Engineer: The target is a putative Se/S carrier protein-like domain-containing protein from a Deltaproteobacteria bacterium, possibly just one domain of it: MSAVGGSERENKPGEAQGVFQHPTSNNSHPIFIATFSSTHNALKAEKALKEKDAPFKLMPTPKKLAAFCSLSILFEEKDRLLIEDILRKSKVKTAAIYKKGEDNYVEM

The starting binder is a nanobody, numbered sequentially along its chain: QVQLQESGGGLVQAGGSLRLSCAVSGITFSTYRLYWYRQAPGKQRELVAIILSDGTTTYADSAKGRFTISRDNTKNTVYLQMDNLKPEDTAVYYCNARRQGVDYWGQGTQVTVSS

Folding the sequences together gives this model.
């Protein structure tokens, strides 16, 4: 009843407690990339994540990280725990997990 | 209009329990993933627990064995049961509802655990 004209904008904790609301631009949500040793494992990962409606993208592995034919799963930091837990419970092994920095990738 | 309203925070002695609630309106609640986050003073916000639309749960290491996330789709409410609380659990706790391309946050509720 009291909230009139409120937008459907997202409010982030600690940044906009109703006074200083920002779009998600100041949350350069760090991107994580999980690599796999084979296309088979990457497709298993895709299947497991789709079954749980997890937010991810299947993408070619960035050339900086691995062999050119490898597939990878890209996801945001806020979804990392969910993604890793689904893959672990589905017994899908990753070769490595990287956090994308400004000019590099950092293996986790 | 979408609203997420946390409640159930407060002051509790170490070893005690609290149950947080987050009542959600303005969305089709059953289709959203629900999250609890917390942020202690001077620290970055951290994920505590997730519950998917199908009821699957995931916990951060700091919460495993002590905290339980649950949801009641008939009341459009997500809960965080916190047992065996420790001073390091002191933080503002936030609920968060997410679906493809959509991300809504509550204003937070303070939990303070004293010795």
């Amino acid at each position: 009843m009291s909230a009139v004209g409120g937008s459907e904008r997202e409010n982030k904790p600690g940044e906009a407690q109703g006074v200083f609301q920002h779009p998600t631009s100041n949350n350069s949500h760090p991107i994580f990339i999980a690599t796999f040793s084979s296309t088979h494992n990457a497709l298993k990962a895709e299947k497991a994540l789709k079954e749980k409606d997890a937010p991810f993208k299947l993408m070619p592995t960035p050339k900086k990280l691995a062999a050119f034919c490898s597939l990878s799963i890209l996801f945001e930091e806020k979804d990392r725990l969910l993604i890793e837990d689904i893959l672990r419970k589905s017994k899908v092994k990753t070769a490595a997990i990287y956090k994308k920095g400004e000019d590099n990738y950092v293996e986790m | 209009q979408v609203q997420l309203q946390e409640s159930g925070g407060g002051l509790v002695q170490a070893g005690g329990s609290l149950r947080l609630s987050c009542a959600v309106s303005g969305i089709t609640f059953s289709t959203y993933r629900l999250y609890w986050y917390r942020q202690a003073p001077g620290k970055q916000r951290e994920l505590v627990a997730i519950i998917l639309s199908d009821g699957t749960t995931t916990y951060a290491d700091s919460a495993k064995g002590r905290f339980t996330i649950s949801r009641d789709n008939t009341k459009n409410t997500v809960y965080l049961q916190m047992d065996n609380l420790k001073p390091e659990d002191t933080a503002v706790y936030y609920c968060n509802a997410r679906r493809q391309g959509v991300d809504y946050w509550g204003q937070g509720t303070q939990v303070t655990v004293s010795s």

How does it sit?

Analyst: All structures and binding effects here are computed estimates that only experiments could confirm. The binder's CDR2 lies against a helical surface, with Ile50 and Leu52 on target Leu82, Thr58 on target Leu81 and Asp85, and Asp54 and Thr56 at target Lys52. Framework Leu47 also meets target Leu81. In CDR1, Arg33 rests on target Pro55 and hydrogen-bonds to the backbone of target Asp53, while Arg98 in CDR3 reaches target Lys78 and Asp79.

Engineer: With that as the template, the best design so far, what does the mutation p.Thr58Pro in CDR2 do?

Analyst: Predicted binding is reduced. Threonine lies against target Leu81 and Asp85 and hydrogen-bonds to the latter. Proline has no hydroxyl and constrains the backbone, either of which may explain why the variant has no reliable placement.

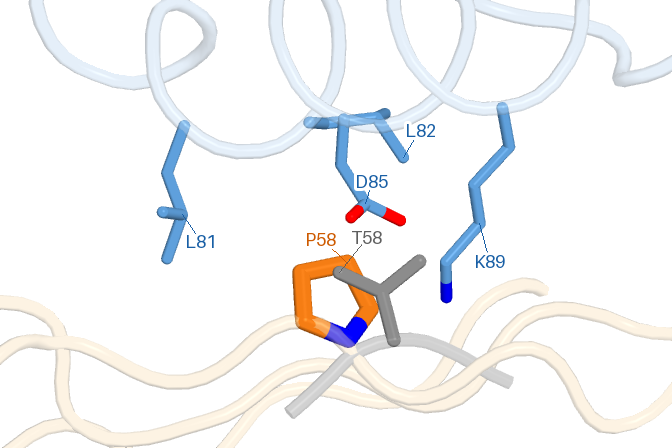
Binder p.Thr58Pro near target Leu81, Leu82, Asp85 and Lys89, with the old side chain gray, the new one orange and target residues blue. Here and below, any dashes link polar atoms that lie close in one sampled model; a bond that most other predictions lack is treated as absent in the text.

Engineer: And p.Thr58Gly?

Analyst: The modelled interaction gets weaker, and the docking is uncertain. Glycine is flexible where proline is rigid, so the likely common cause is losing threonine's hydrogen bond and snug fit.

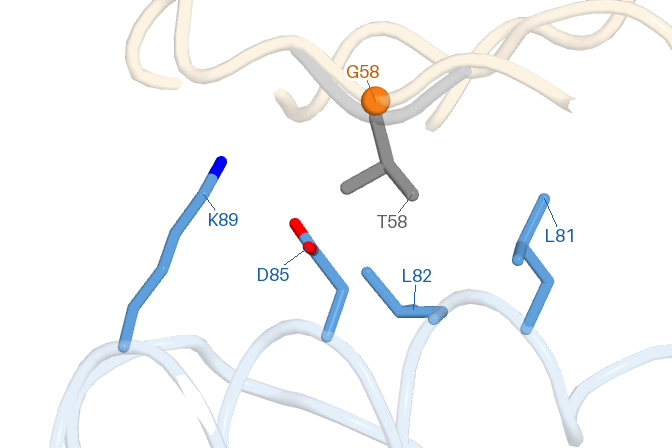
Binder p.Thr58Gly, overlaid on the template's pose, with target Leu81, Leu82, Asp85 and Lys89.

Engineer: What about p.Arg98Ile in CDR3?

Analyst: Predicted binding is essentially unchanged. Arginine forms a salt bridge with target Asp79 but also presses against the like-charged target Lys78. Isoleucine only grazes that lysine, and the binder repositions. Losing an attraction and a repulsion together may roughly cancel out. The template keeps Arg98.

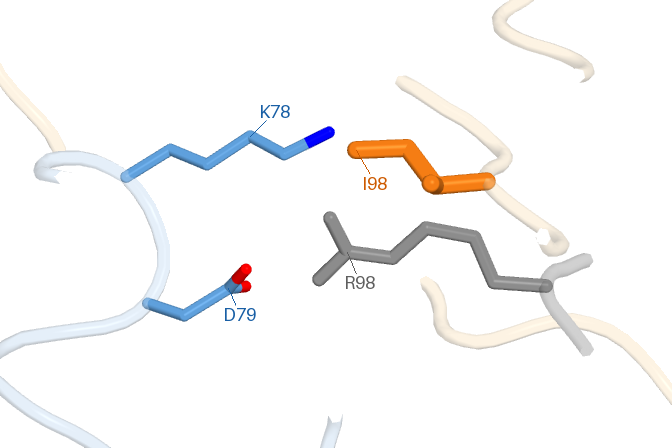
Binder p.Arg98Ile with target Lys78 and Asp79.

Engineer: How does p.Asp103Glu fare, in the same loop?

Analyst: It is predicted to improve binding. Aspartate only brushes target Glu10 and Lys78. With the binder settling differently, glutamate forms a salt bridge with Lys78 and lies against target Glu8. Its extra methylene plausibly brings the charge within reach. This variant becomes the template.

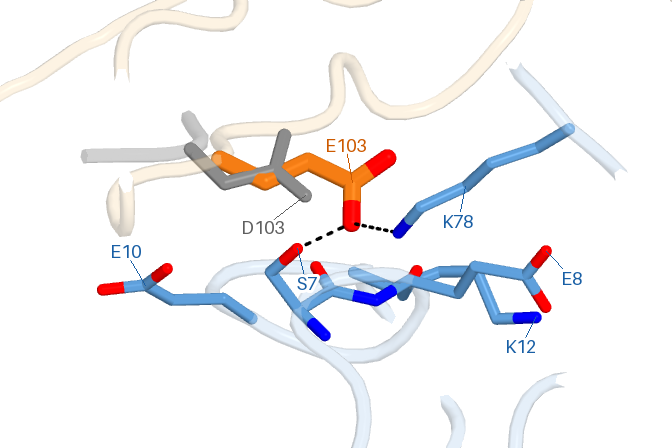
Binder p.Asp103Glu with target Ser7, Glu8, Glu10, Lys12 and Lys78.

Engineer: What happens with p.Asp54Pro in CDR2?

Analyst: By the model, this variant is much less likely to bind, and it has no dependable position on the target. Aspartate makes a salt bridge with target Lys52. Proline cannot supply that charge and may also distort the loop.

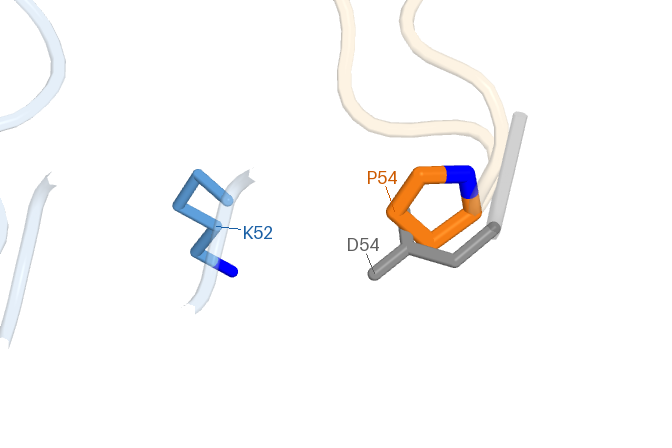
Binder p.Asp54Pro with target Lys52.

Engineer: And p.Leu52Phe, nearby?

Analyst: Predicted binding is sharply reduced. The binder's leucine nestles against target Lys52 and Leu82. Phenylalanine is also hydrophobic, but its broad, flat ring may not fit that space. No convincing complex emerges.

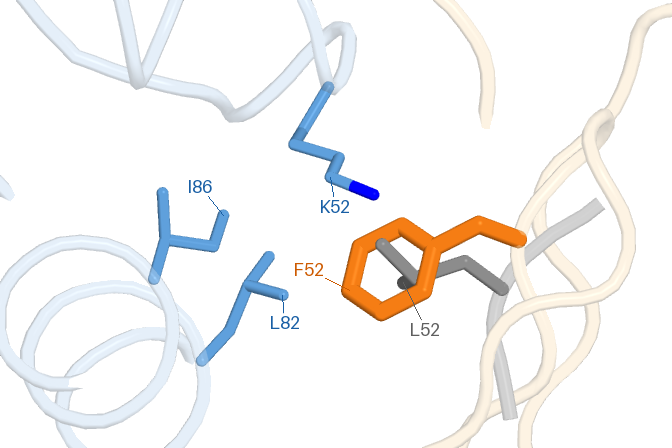
Binder p.Leu52Phe with target Lys52, Leu82 and Ile86.

Engineer: What does p.Leu52Met do there?

Analyst: The modelled interaction gets far weaker, again without a trustworthy arrangement. Methionine is close to leucine in volume, so bulk alone cannot explain both results. The surface formed by target Lys52 and Leu82 seems to prefer leucine's compact, branched shape.

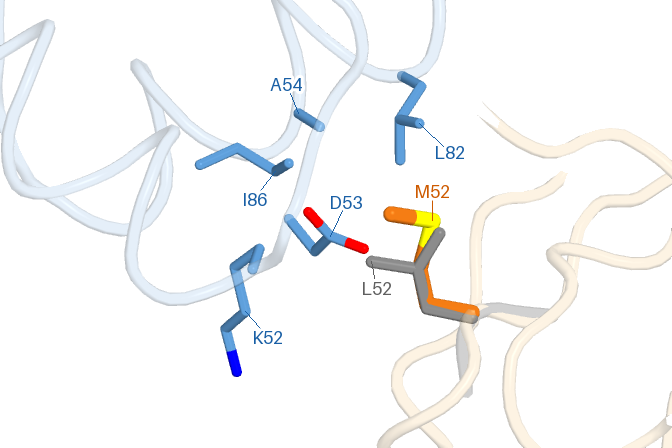
Binder p.Leu52Met, overlaid on the template's pose, with target Lys52, Asp53, Ala54, Leu82 and Ile86.

Engineer: How about p.Tyr104Phe in CDR3?

Analyst: It makes no real difference to predicted binding. Tyrosine has no consistent contact with the target, and phenylalanine just skims target Lys12 as the binder moves. The hydroxyl appears to contribute little. Tyr104 stays in the template.

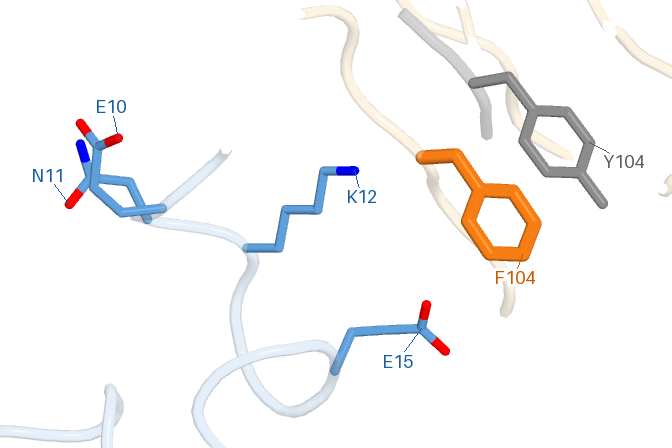
Binder p.Tyr104Phe with target Glu10, Asn11, Lys12 and Glu15.

Engineer: And p.Asp54Gln?

Analyst: This is predicted to impair binding severely, leaving the binder's placement unresolved. Glutamine can hydrogen-bond and lacks proline's backbone restriction, but it is neutral. That points to the lost salt bridge with target Lys52 as the shared problem.

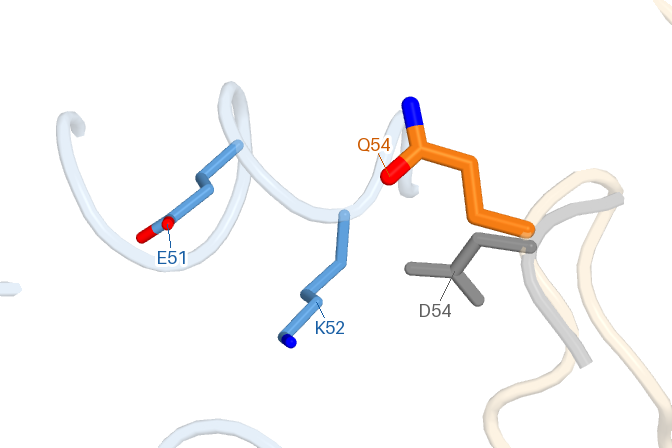
Binder p.Asp54Gln with target Glu51 and Lys52.

Engineer: What comes of p.Tyr59Met in CDR2?

Analyst: The modelled interaction is about as strong as before. The binder's orientation changes, but tyrosine and methionine both make only glancing contact with target Leu81, so the position looks peripheral. The mutation is not carried forward.

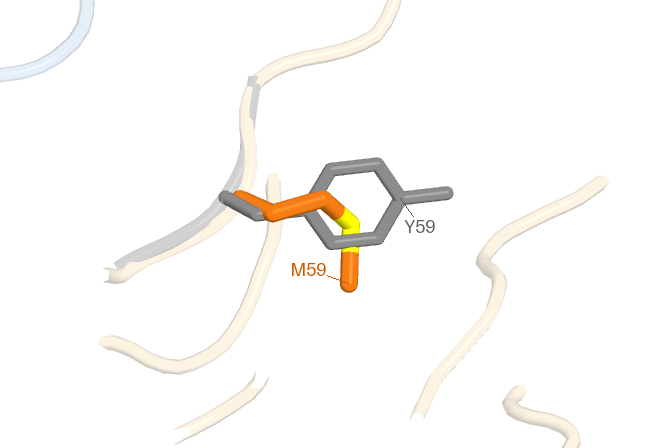
Binder p.Tyr59Met, with the old binder overlaid on the new pose and no target residue close enough to draw.

Engineer: What about p.Glu103Asn?

Analyst: Predicted binding is greatly reduced, and the model cannot seat the variant with any certainty. Asparagine is too short to copy glutamate's reach and has no charge to pair with target Lys78. Since the similarly sized aspartate allows a docked complex, charge probably matters as well as length.

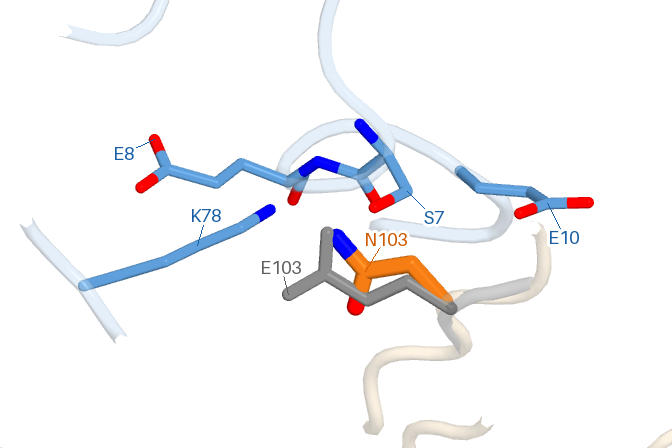
Binder p.Glu103Asn, overlaid on the template's pose, with target Ser7, Glu8, Glu10 and Lys78.

Engineer: In CDR1, what does p.Arg33Tyr do?

Analyst: The variant is less likely to bind, by the model. In this template, arginine's steady contact is with target Pro55. Aromatic rings often stack well on proline, yet tyrosine yields no well-defined complex. Arginine's flexible reach or its charge may be needed.

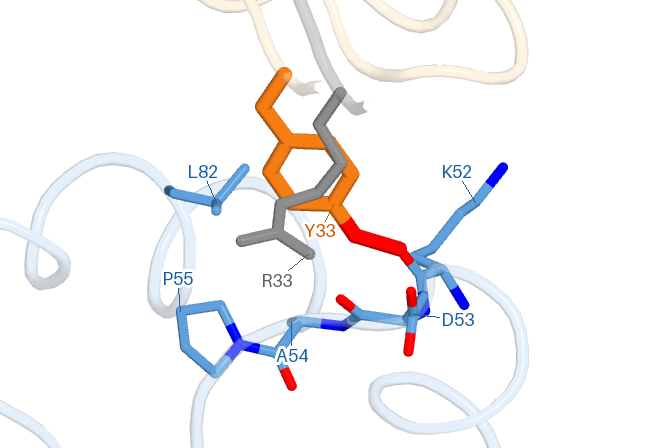
Binder p.Arg33Tyr with target Lys52, Asp53, Ala54, Pro55 and Leu82.

Engineer: And p.Arg33Asn?

Analyst: The modelled interaction gets much weaker, with the docking left in doubt. Asparagine is short and polar, and probably offers target Pro55 far less surface than arginine does.

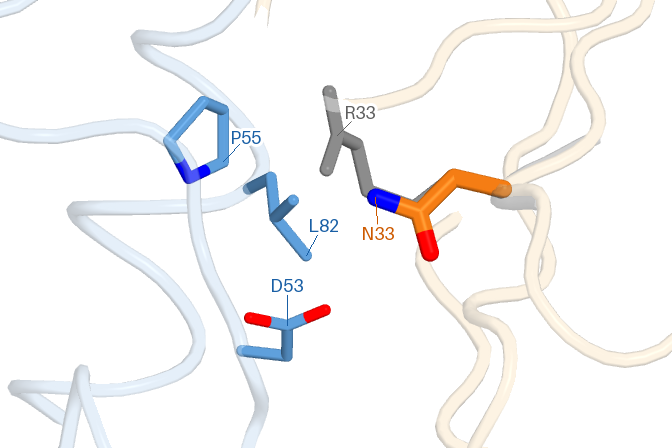
Binder p.Arg33Asn, overlaid on the template's pose, with target Asp53, Pro55 and Leu82.

Engineer: How does p.Thr58Asp fare?

Analyst: It is predicted to impair binding heavily, and no clear binding mode remains. Here threonine touches target Leu81, Leu82 and Asp85, still hydrogen-bonding to Asp85. Aspartate would put a negative charge beside another one and against hydrophobic side chains. That could explain why it costs more than proline or glycine, though those were tested on the earlier template.

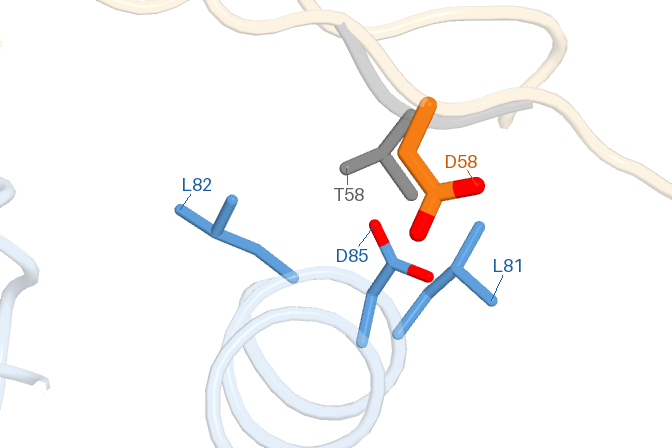
Binder p.Thr58Asp, overlaid on the template's pose, with target Leu81, Leu82 and Asp85.

Engineer: What about p.Arg33Lys?

Analyst: Predicted binding drops steeply, and the variant cannot be placed reliably. Lysine keeps the positive charge, so charge alone is not enough. Arginine's flat guanidinium group may be what suits target Pro55, which would also fit the flat tyrosine costing less than lysine or asparagine.

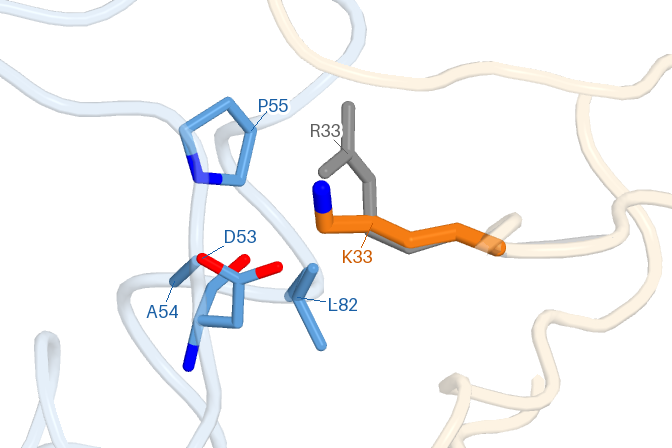
Binder p.Arg33Lys, overlaid on the template's pose, with target Asp53, Ala54, Pro55 and Leu82.

Engineer: And p.Asp54Tyr?

Analyst: The model makes this variant far less likely to bind and gives it no settled position. Tyrosine, proline and glutamine differ widely in shape, but all give up aspartate's charge pairing with target Lys52, the simplest explanation for all three.

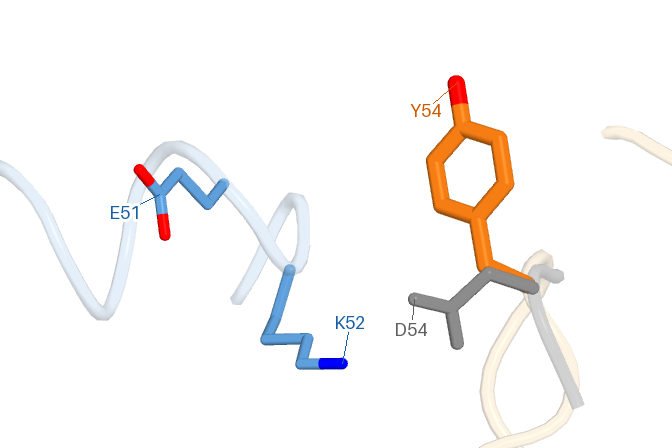
Binder p.Asp54Tyr, overlaid on the template's pose, with target Glu51 and Lys52.

Engineer: What does p.Ser53Lys in CDR2 do?

Analyst: Predicted binding is improved. Serine makes no lasting contact, whereas lysine lies along target Asp53 and forms a salt bridge with it. The long, positive side chain seems to reach a charge that serine cannot use. The binder also readjusts, bringing its Arg45 against target Pro23. This variant is the new template.

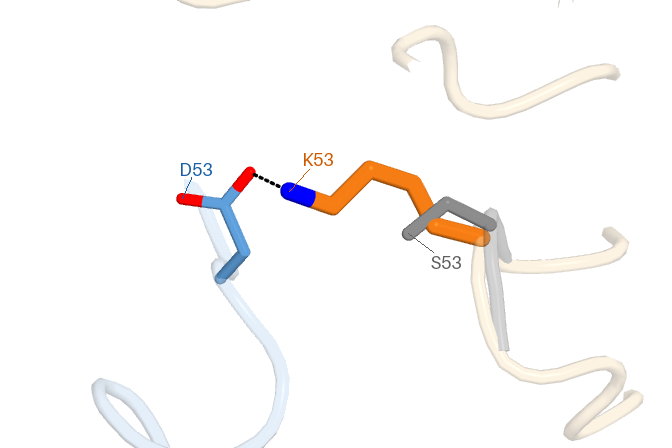
Binder p.Ser53Lys, with the old binder overlaid on the new pose, beside target Asp53.

Engineer: And p.Thr56Asp, in the same loop?

Analyst: The modelled interaction gets much stronger. Threonine's hydrogen bond to target Lys52 becomes a salt bridge, so binder Asp54 and Asp56 now both pair with that lysine. As the binder resettles, its Arg33 gains a salt bridge with target Asp53, and its Arg45 leaves target Pro23. Better charge matching across this patch probably explains the gain. The mutation is kept.

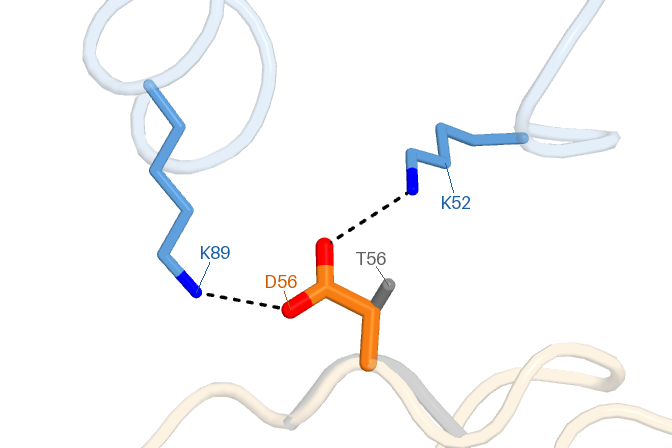
Binder p.Thr56Asp, with the old binder overlaid on the new pose, beside target Lys52 and Lys89.

Engineer: Which design comes out best overall?

Analyst: The one combining p.Asp103Glu, p.Ser53Lys and p.Thr56Asp. Its predicted binding is greatly improved over the start, although the modelled interface is only moderately confident. Its sequence is: QVQLQESGGGLVQAGGSLRLSCAVSGITFSTYRLYWYRQAPGKQRELVAIILKDGDTTYADSAKGRFTISRDNTKNTVYLQMDNLKPEDTAVYYCNARRQGVEYWGQGTQVTVSS

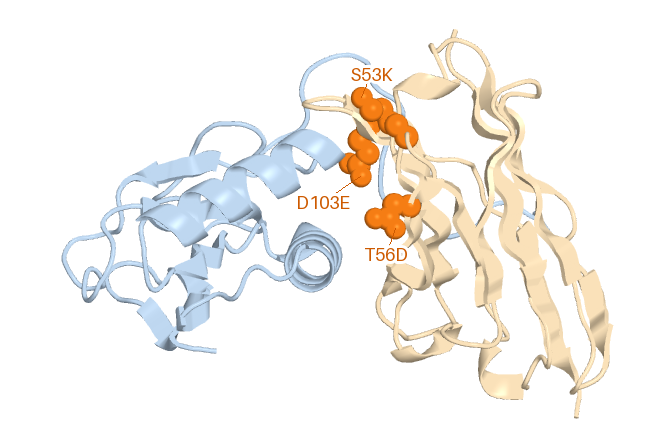
The whole final complex, with the target pale blue, the binder pale orange and side chains that differ from the start as orange spheres.

Engineer: So what does this target want from a binder?

Analyst: The predictions favor matched charges beside a closely fitted hydrophobic patch. Target Lys52 is best met by aspartates at binder positions 54 and 56, and target Asp53 by binder Lys53 and Arg33, with that arginine also covering target Pro55.

Target Leu81 and Leu82 take the binder's branched Leu47, Ile50 and Leu52, though only position 52 was varied. Binder Thr58 combines a close fit with a hydrogen bond to target Asp85, and the backbone of binder Thr57 bonds to target Lys89.

In CDR3, glutamate is favored at 103, but its salt bridge with target Lys78 is not among the final design's contacts, so its role there is less certain. Binder positions 59, 98 and 104 each tolerate the one substitution tried, without gain.

The predictions argue against neutral residues at binder positions 54 and 103, and against proline, glycine or especially an acid at 58. Even conservative swaps at Arg33 and Leu52 are best avoided, since similar charge or hydrophobicity does not appear to make up for a different shape.